Q: The target is a decarboxylase from Enterobacteriaceae, or possibly one domain of it: MPFVRIMTGDRYSEIQQKQISDILHQALTETFAVPAQDRFHFFECFAAGDRYIDRHYLSTGRTEGAILFNIVAGKPRSTEQKSALYRQLAAQLNEKMGIDGGDVMVVIQFTAAEDWSFSGGKRYQP

The starting design is an 83-residue minibinder: SYRPGSPEEQEQLRQIAERLRRFREENAEPMTAEQRAALLRAAGVSPEDIERLVRIYHSPPDLEAAVKDALENGGGIEYLLLP

Here is the predicted structure of the unmutated complex.
Amino acid sequence: MPFVRIMTGDRYSEIQQKQISDILHQALTETFAVPAQDRFHFFECFAAGDRYIDRHYLSTGRTEGAILFNIVAGKPRSTEQKSALYRQLAAQLNEKMGIDGGDVMVVIQFTAAEDWSFSGGKRYQP
Amino acid sequence: SYRPGSPEEQEQLRQIAERLRRFREENAEPMTAEQRAALLRAAGVSPEDIERLVRIYHSPPDLEAAVKDALENGGGIEYLLLP
């Protein structure tokens, strides 16, 4: 784990969505020690009338290519690990896909173990 | 809520990390699930936790990375079991 909601406009193709997912997964494995097979990525693609985002709030300028990564996790990570994730994700999206860092937004939501049911109606008990 | 690993739990994680490193250095072939379970048992991990850890961490690289992460974050066995 974690799972991630990847919120975009309608700009990215299925091939580009897979590439975004691959870049994110590599960053999670390298900075958060996420197991290689733990991929839970969900794309939410909004038509133009279905999202409204500020172009300049703490950004050099957002475009129609803006992405919000909503990461939901149960393991606490250090400030250093989070900073490394943010840097690698933005850097790799830029290097491999030409996505500007001003278009990359990340929010991490921390949860307790009891907030999870992975299957079968069972509360997760670590 | 997350709690720090006890000194005993931290020592268990250090023993696990060292045994994983030695196995990797001394063996050309990947450690089996049974060998991972035996390694965890030798480090004093409970049978219940062993069963869950083997199910969560499918490979020696995944387990080794997770143990290092737990040590760096001051965690114990419970940290490894968090989602």
């Amino acid at each position: 784990m974690p799972f991630v909601r990847i919120m975009t406009g309608d700009r990215y193709s299925e091939i580009q969505q897979k590439q975004i997912s691959d870049i994110l997964h590599q960053a999670l494995t390298e900075t958060f020690a996420v197991p290689a097979q733990d991929r839970f990525h969900f794309f939410e693609c909004f038509a133009a009338g279905d999202r409204y985002i500020d172009r300049h709030y703490l950004s050099t300028g957002r475009t129609e290519g803006a992405i919000l990564f909503n990461i939901v996790a149960g393991k606490p990570r250090s400030t250093e690990q989070k900073s490394a994730l943010y840097r690698q994700l933005a850097a790799q999206l830029n290097e491999k896909m030409g996505i500007d860092g001003g278009d990359v937004m990340v929010v991490i939501q921390f949860t307790a173990a009891e907030d999870w049911s992975f299957s079968g109606g069972k509360r997760y008990q670590p | 809520s997350y709690r720090p690993g006890s000194p005993e739990e931290q020592e268990q994680l250090r023993q696990i990390a060292e045994r994983l490193r030695r196995f990797r250095e001394e063996n050309a072939e990947p450690m089996t699930a049974e060998q991972r379970a035996a390694l965890l048992r030798a480090a004093g991990v409970s049978p219940e936790d062993i069963e869950r850890l083997v199910r969560i961490y499918h490979s020696p690289p995944d387990l080794e990375a997770a143990v290092k992460d737990a040590l760096e974050n001051g965690g114990g066995i419970e940290y490894l079991l968090l989602p």

Where do they meet?

A: Mostly on the target's loops: around Ala33 to Gln37, around Gly74 to Pro76 with the nearby helical Gln81, and near its C-terminus, from Trp116 to Pro126. The binder covers these mainly with helices 3 to 5 and the adjoining loops. All structures and outcomes here are in silico predictions from a model's assessment of the interface, not measurements.

Q: What do Arg52→Leu and Leu82→Val do to the binder?

A: Predicted affinity decreases. In helix 3, Leu52 still rests on the target's Pro126 but cannot make arginine's hydrogen bonds to the backbone there and at Gln125. Val82 gains contacts around the target's Gly74 and Lys75, while the binder's Tyr57, Asn73 and Tyr79 each lose a hydrogen bond. The polar losses probably outweigh the gains, and the starting design stays.

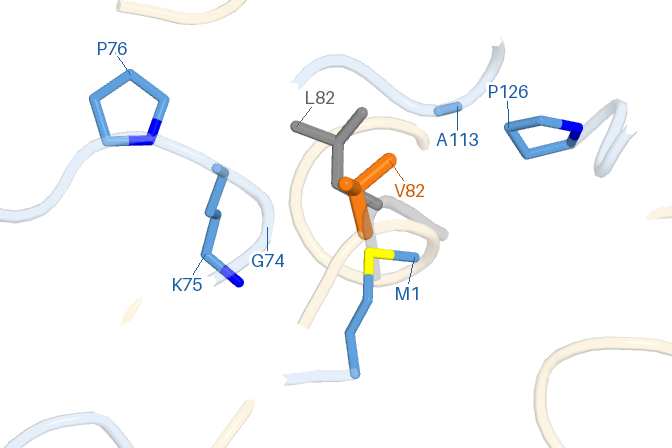
Leu82→Val near the target's Met1, Gly74 and Lys75, with the old side chain gray, the new one orange and target residues blue. These views use one predicted model apiece and draw its polar contacts as dashes; some don't hold up in repeat predictions, and the text doesn't count them.

Q: What about Asn73→Ser with Leu81→Pro?

A: Predicted binding is far weaker, and the model cannot place the binder reliably. Asn73, in helix 4, hydrogen-bonds to the target's Gln81, which serine may be too short to reach. The binder's Leu81, in helix 5, makes a backbone hydrogen bond to the target's Tyr124, and proline, lacking an amide hydrogen, could disrupt it.

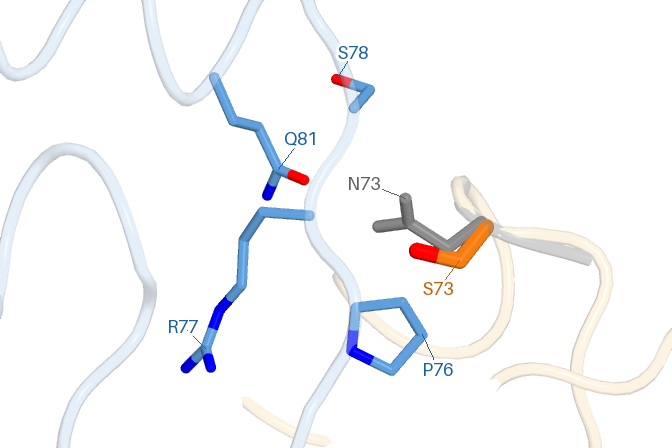
Asn73→Ser laid onto the earlier pose, near the target's Arg77, Ser78 and Gln81.

Q: And Tyr57→Phe with Asp62→Ser?

A: The calculation strongly disfavors them, leaving no dependable pose. Both original residues lie against the target's Pro35. Phenylalanine lacks the hydroxyl that Tyr57 offers the target's Lys75, and serine may not replace Asp62's hydrogen bond to the target's Ala36 backbone. Either could be responsible.

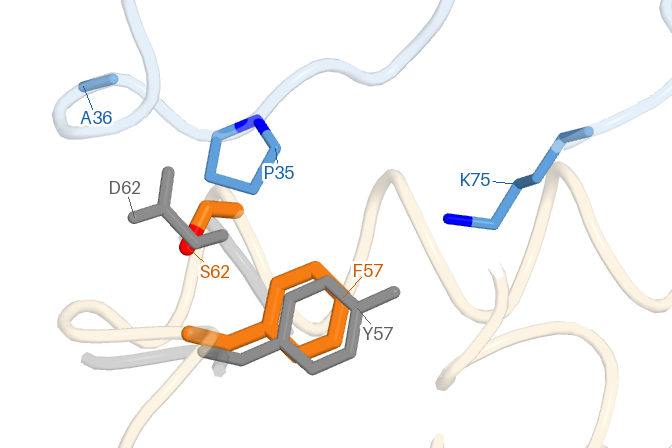
Tyr57→Phe and Asp62→Ser beside the target's Pro35, Ala36 and Lys75.

Q: How does Asn73→Asp with Leu81→Ile fare?

A: It comes out far behind in the prediction, with its placement uncertain. Aspartate keeps asparagine's shape but adds charge and loses the donor group facing the target's Gln81. Isoleucine branches next to the backbone, which might disturb the bond to the target's Tyr124.

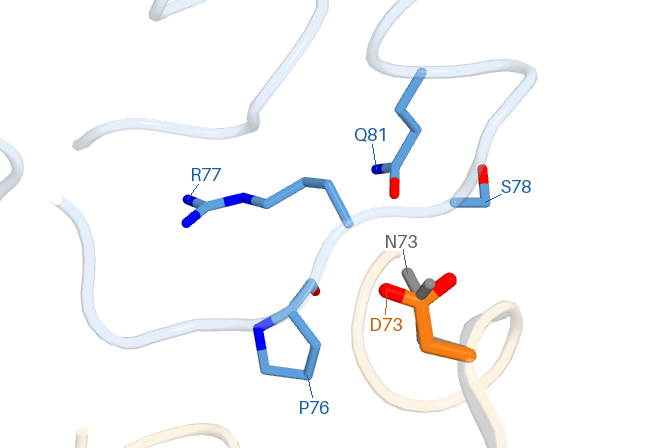
Asn73→Asp superimposed on the earlier pose, near the target's Arg77, Ser78 and Gln81.

Q: What happens with Asn73→Ile and Leu82→Asp?

A: Predicted affinity is much lower, and no trustworthy complex emerges. Isoleucine's side chain cannot hydrogen-bond to the target's Gln81. Aspartate might seem suited to the target's Lys75, but it gives up the nonpolar surface that Leu82 lays against that residue.

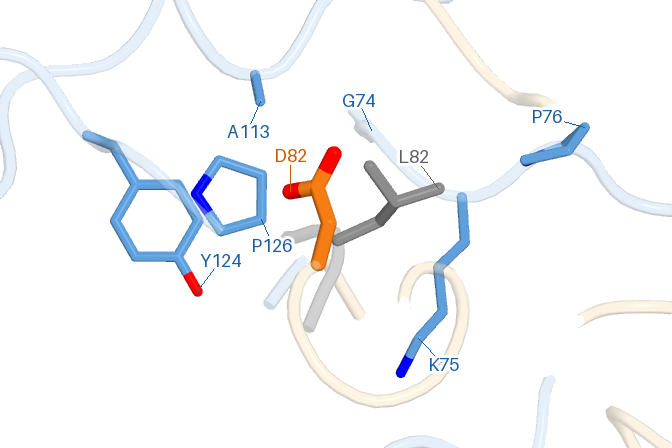
Leu82→Asp laid onto the earlier pose, near the target's Gly74, Lys75 and Pro76.

Q: What about His58→Leu with Ala65→Leu?

A: The variant is disfavored by the calculation. The original residues only graze the target's Gln37 and Ala33, respectively, and the leucines pack against them more fully. However, the binder's Asn73 and Tyr79 lose their hydrogen bonds, so the added bulk may shift the fit elsewhere.

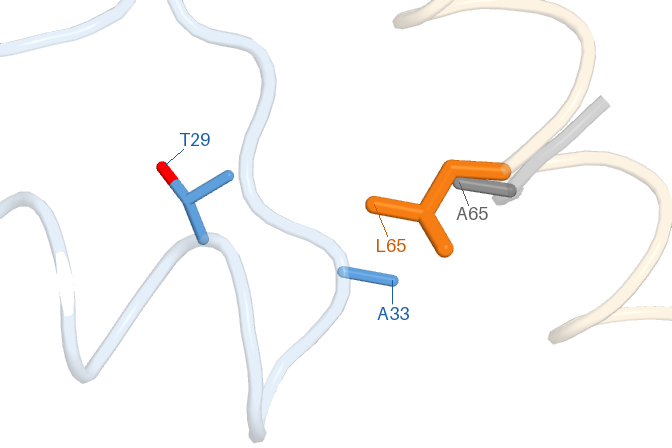
Ala65→Leu beside the target's Thr29 and Ala33.

Q: And Tyr2→Gly with Asp69→Trp?

A: Predicted affinity decreases sharply, and the binding mode becomes uncertain. Glycine removes the ring that lies on the target's Pro76. Asp69, in helix 4, sits against the target's Ala33 and hydrogen-bonds to its Gln81, a spot where tryptophan may be too large.

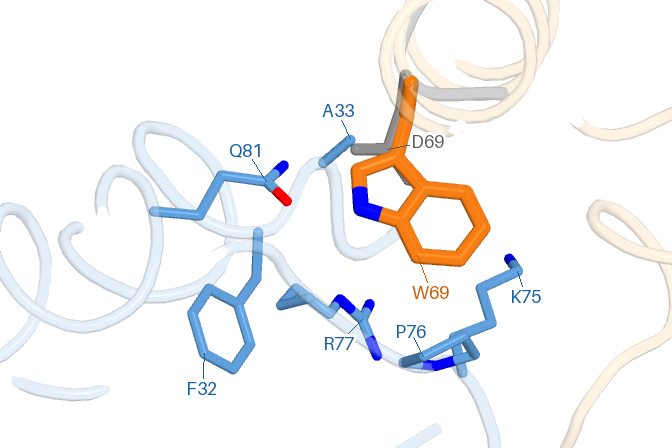
Asp69→Trp overlaid on the earlier pose, among the target's Phe32, Ala33, Arg77 and Gln81.

Q: What do Tyr2→Trp and Ile56→Arg do?

A: Predicted affinity increases, making this the best design so far. Trp2 keeps the contact with the target's Pro76, using a broader ring. In helix 3, Ile56 only brushes the target's Tyr124, whereas arginine reaches it with a hydrogen bond. That bond may offset the like charge of the target's nearby Lys75, though either mutation could supply the gain.

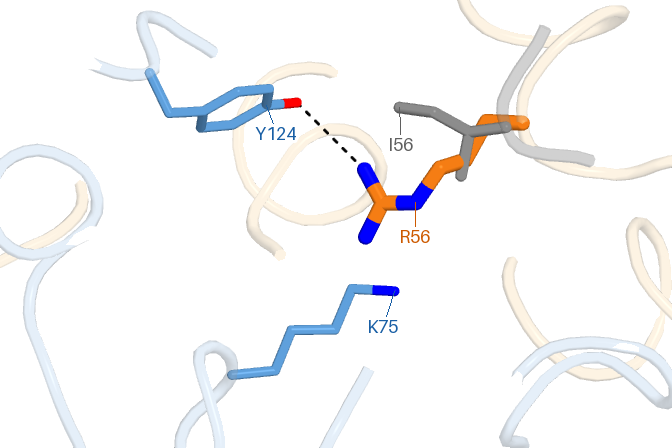
Ile56→Arg beside the target's Lys75 and Tyr124.

Q: From there, what about Asp69→Tyr with Leu82→Val?

A: Predicted binding is much weaker, with no reliable placement. Tyrosine puts another large ring where aspartate meets the target's Ala33 and Gln81, and valine shortens a side chain resting on its Lys75 and Pro126. An earlier Val82 variant keeps a defined pose, so crowding at binder position 69 is the likelier cause.

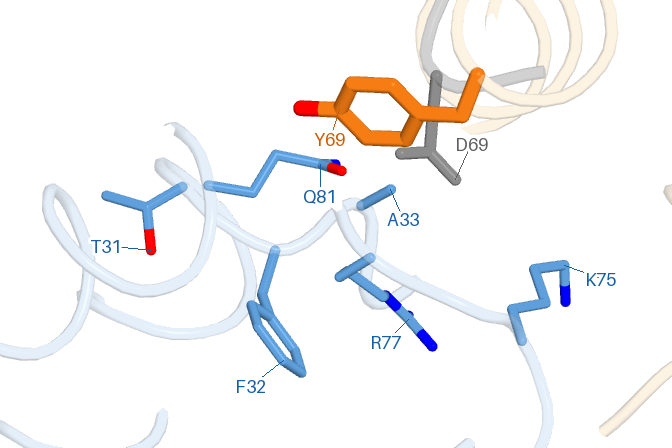
Asp69→Tyr among the target's Phe32, Ala33, Arg77 and Gln81.

Q: How do His58→Arg and Glu72→Leu fare?

A: They come out ahead in the prediction, and both are carried forward. In this background His58 already packs and hydrogen-bonds with the target's Gln37, and arginine does the same. The clearer change is in helix 4, where Leu72 settles against the target's Gln81, which glutamate hardly reaches. That packing plausibly helps, although it is not tested alone.

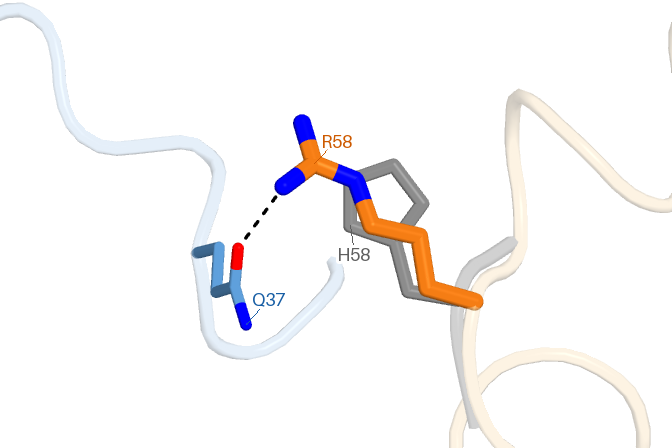
His58→Arg beside the target's Gln37.

Q: And Arg58→Pro with Asp69→Ser?

A: Predicted affinity is essentially unchanged, so neither is adopted. Proline gives up the hydrogen bond and most of the contact with the target's Gln37. Ser69 leaves the target's Ala33 but keeps the bond to its Gln81. Meanwhile the binder's Ala65, Asn73 and Pro83 gain contacts with the target's Ala33, Arg77 and Lys75, respectively. Gains and losses may cancel.

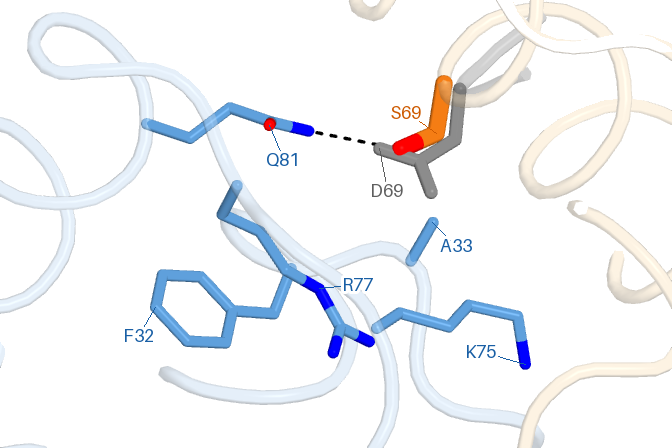
Asp69→Ser near the target's Ala33, Arg77 and Gln81.

Q: What happens with Arg56→Glu and Glu78→Phe?

A: The variant is heavily disfavored by the calculation. Glutamate might be expected to attract the target's Lys75, yet it makes no lasting contact, and the bond to the target's Tyr124 goes. Phe78, in helix 5, only retains the existing contact with the target's Pro126, and the binder's Arg52, Arg58 and Leu82 each lose an interaction. At position 56, reach may matter more than complementary charge.

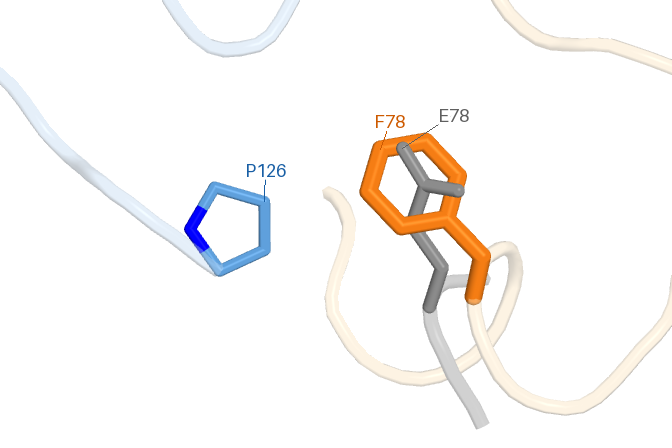
Glu78→Phe beside the target's Pro126.

Q: What about Ala65→Ser with Leu81→Arg?

A: Predicted affinity is far lower. Ser65, like alanine, just skims the target's Ala33. Arg81 keeps leucine's contacts with the target's Tyr124 and Pro126 and adds a hydrogen bond to the latter's backbone. The binder's Glu78 and Leu82 slip off that proline, but the contacts do not fully explain so large a drop.

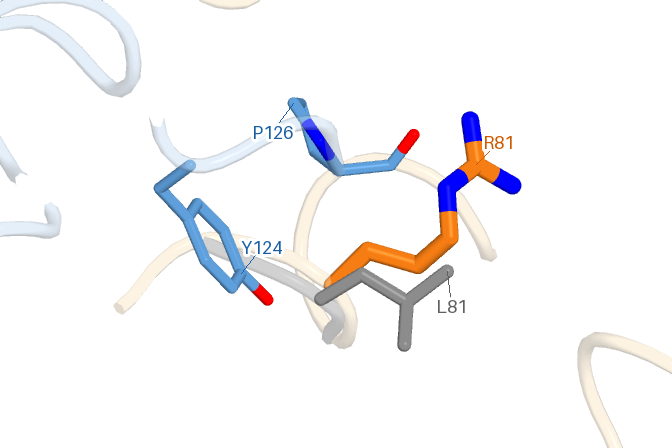
Leu81→Arg beside the target's Tyr124 and Pro126.

Q: And Pro60→Gly with Asp69→Ser?

A: Predicted binding is stronger, and this becomes the best design so far. Position 60, in helix 4, has no persistent target contact with either residue. Ser69 again keeps the bond to the target's Gln81, and the same gains appear at the binder's Ala65, Asn73 and Pro83, suggesting that the smaller side chain lets its neighbors settle closer. This time Arg58 is retained, which may explain the different outcome, though glycine's flexibility could also contribute.

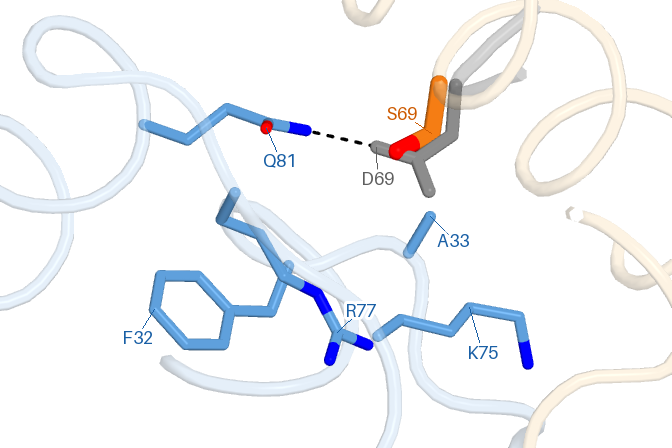
Asp69→Ser among the target's Phe32, Ala33, Arg77 and Gln81.

Q: What do Trp2→Arg and Tyr79→Arg do?

A: Predicted affinity decreases steeply. Arg2 still meets the target's Pro76, but Arg79, in helix 5, loses tyrosine's close packing on the target's Lys75 and Pro76 and its hydrogen bond to that proline's backbone. The binder's Tyr57 and Leu82 also lose contacts. Rings probably suit this patch better than positive charges near the target's Lys75 and Arg77.

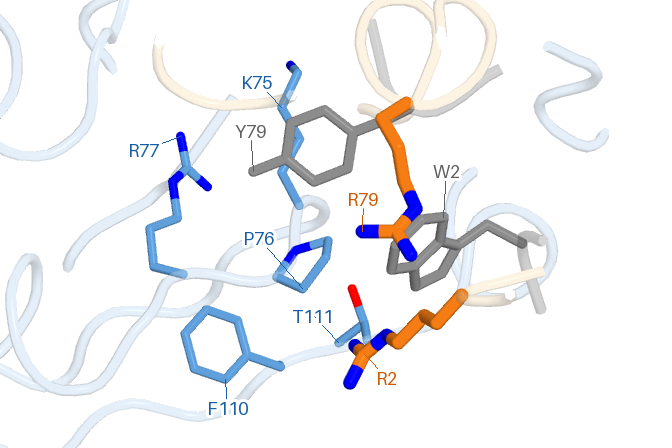
Tyr79→Arg and Trp2→Arg around the target's Lys75, Pro76 and Arg77.

Q: How about Leu81→Val with Pro83→Ser?

A: The pair falls far behind in the prediction, without a well-defined pose. The binder's terminal Pro83 nestles among the target's Gly74, Ala113, Trp116, Phe118 and Tyr124, a largely nonpolar pocket likely to suit serine poorly. Valine also shortens and rebranches the side chain lying on the target's Pro126.

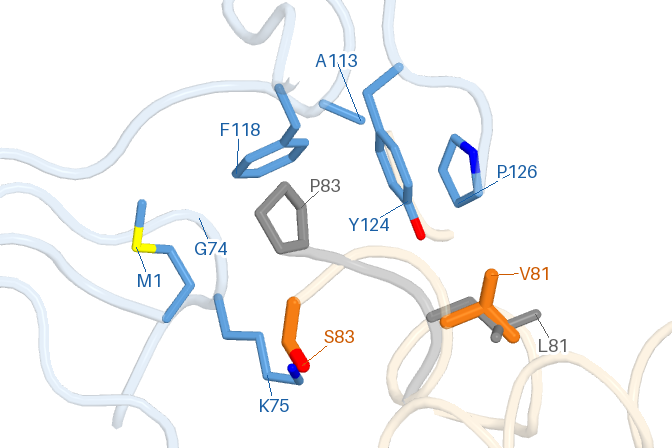
Pro83→Ser and Leu81→Val laid onto the earlier pose, near the target's Gly74, Phe118, Tyr124 and Pro126.

Q: And Glu78→Gln with Tyr79→Phe?

A: Predicted affinity is lower. Gln78, like glutamate in this design, scarcely meets the target's Pro126, and the binder's Leu82 loses contact with it. Phe79 preserves the packing on the target's Lys75 and Pro76 but lacks the hydroxyl that bonds to the backbone there, a plausible source of the decrease.

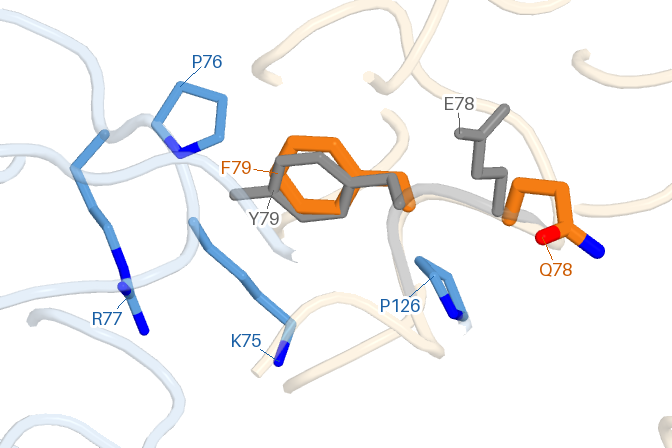
Tyr79→Phe and Glu78→Gln near the target's Lys75, Pro76 and Pro126.

Q: What happens with Leu81→Phe and Pro83→Ala?

A: Predicted binding is far weaker. Phe81 keeps leucine's contacts, but the binder's Arg52 and Leu82 pull away from the target's C-terminus. Ala83 still touches the pocket's three aromatic residues while losing the target's Gly74, Ala113 and the bond to Lys75. An underfilled pocket and crowding at position 81 could both contribute.

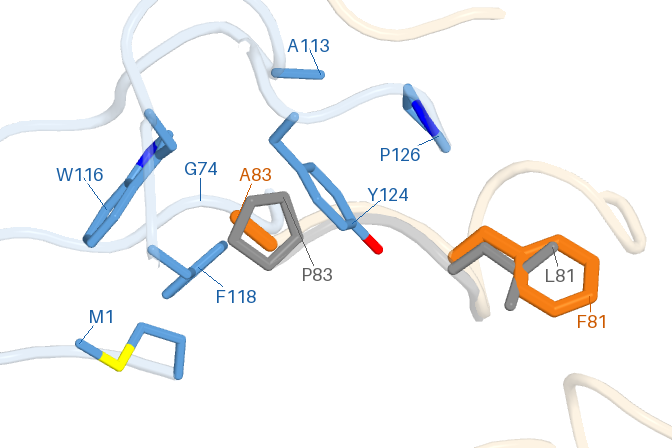
Pro83→Ala and Leu81→Phe near the target's Trp116, Phe118, Tyr124 and Pro126.

Q: Which design is best overall?

A: The one combining Tyr2→Trp, Ile56→Arg, His58→Arg, Pro60→Gly, Asp69→Ser and Glu72→Leu. Its predicted affinity is far higher than the starting design's, and its interface is modelled with confidence. Its sequence is: SWRPGSPEEQEQLRQIAERLRRFREENAEPMTAEQRAALLRAAGVSPEDIERLVRRYRSGPDLEAAVKSALLNGGGIEYLLLP

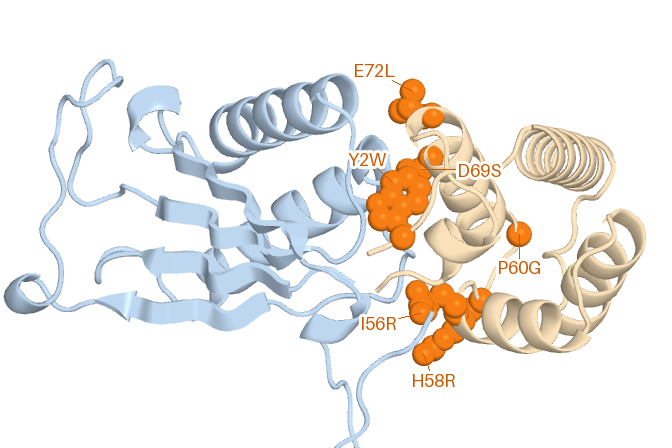
The whole final complex, with the target pale blue, the binder pale orange and side chains that differ from the start as orange spheres.

Q: What does this target want from a binder?

A: The predictions favor a snug nonpolar tail: Pro83 in the target's aromatic pocket, with Leu81 and Leu82 against its Pro126. They favor rings at binder positions 2 and 79 over the target's Pro76, ideally tyrosine at 79. Around the target's Gln81, they favor a small polar residue at 69, leucine at 72 and asparagine at 73. Long arginines at 52, 56 and 58 reach the target's Gln125, Tyr124 and Gln37, while the binder's Tyr57 and Asp62 flank the target's Pro35 and supply hydrogen bonds.

The calculation disfavors variants with large rings at 69, glutamate at 56, missing tyrosine hydroxyls, or any tested replacement at 73 or 81 to 83. Because the mutations come in pairs, these individual preferences remain inferences. Overall, the predictions favor extra packing only where the existing hydrogen bonds survive.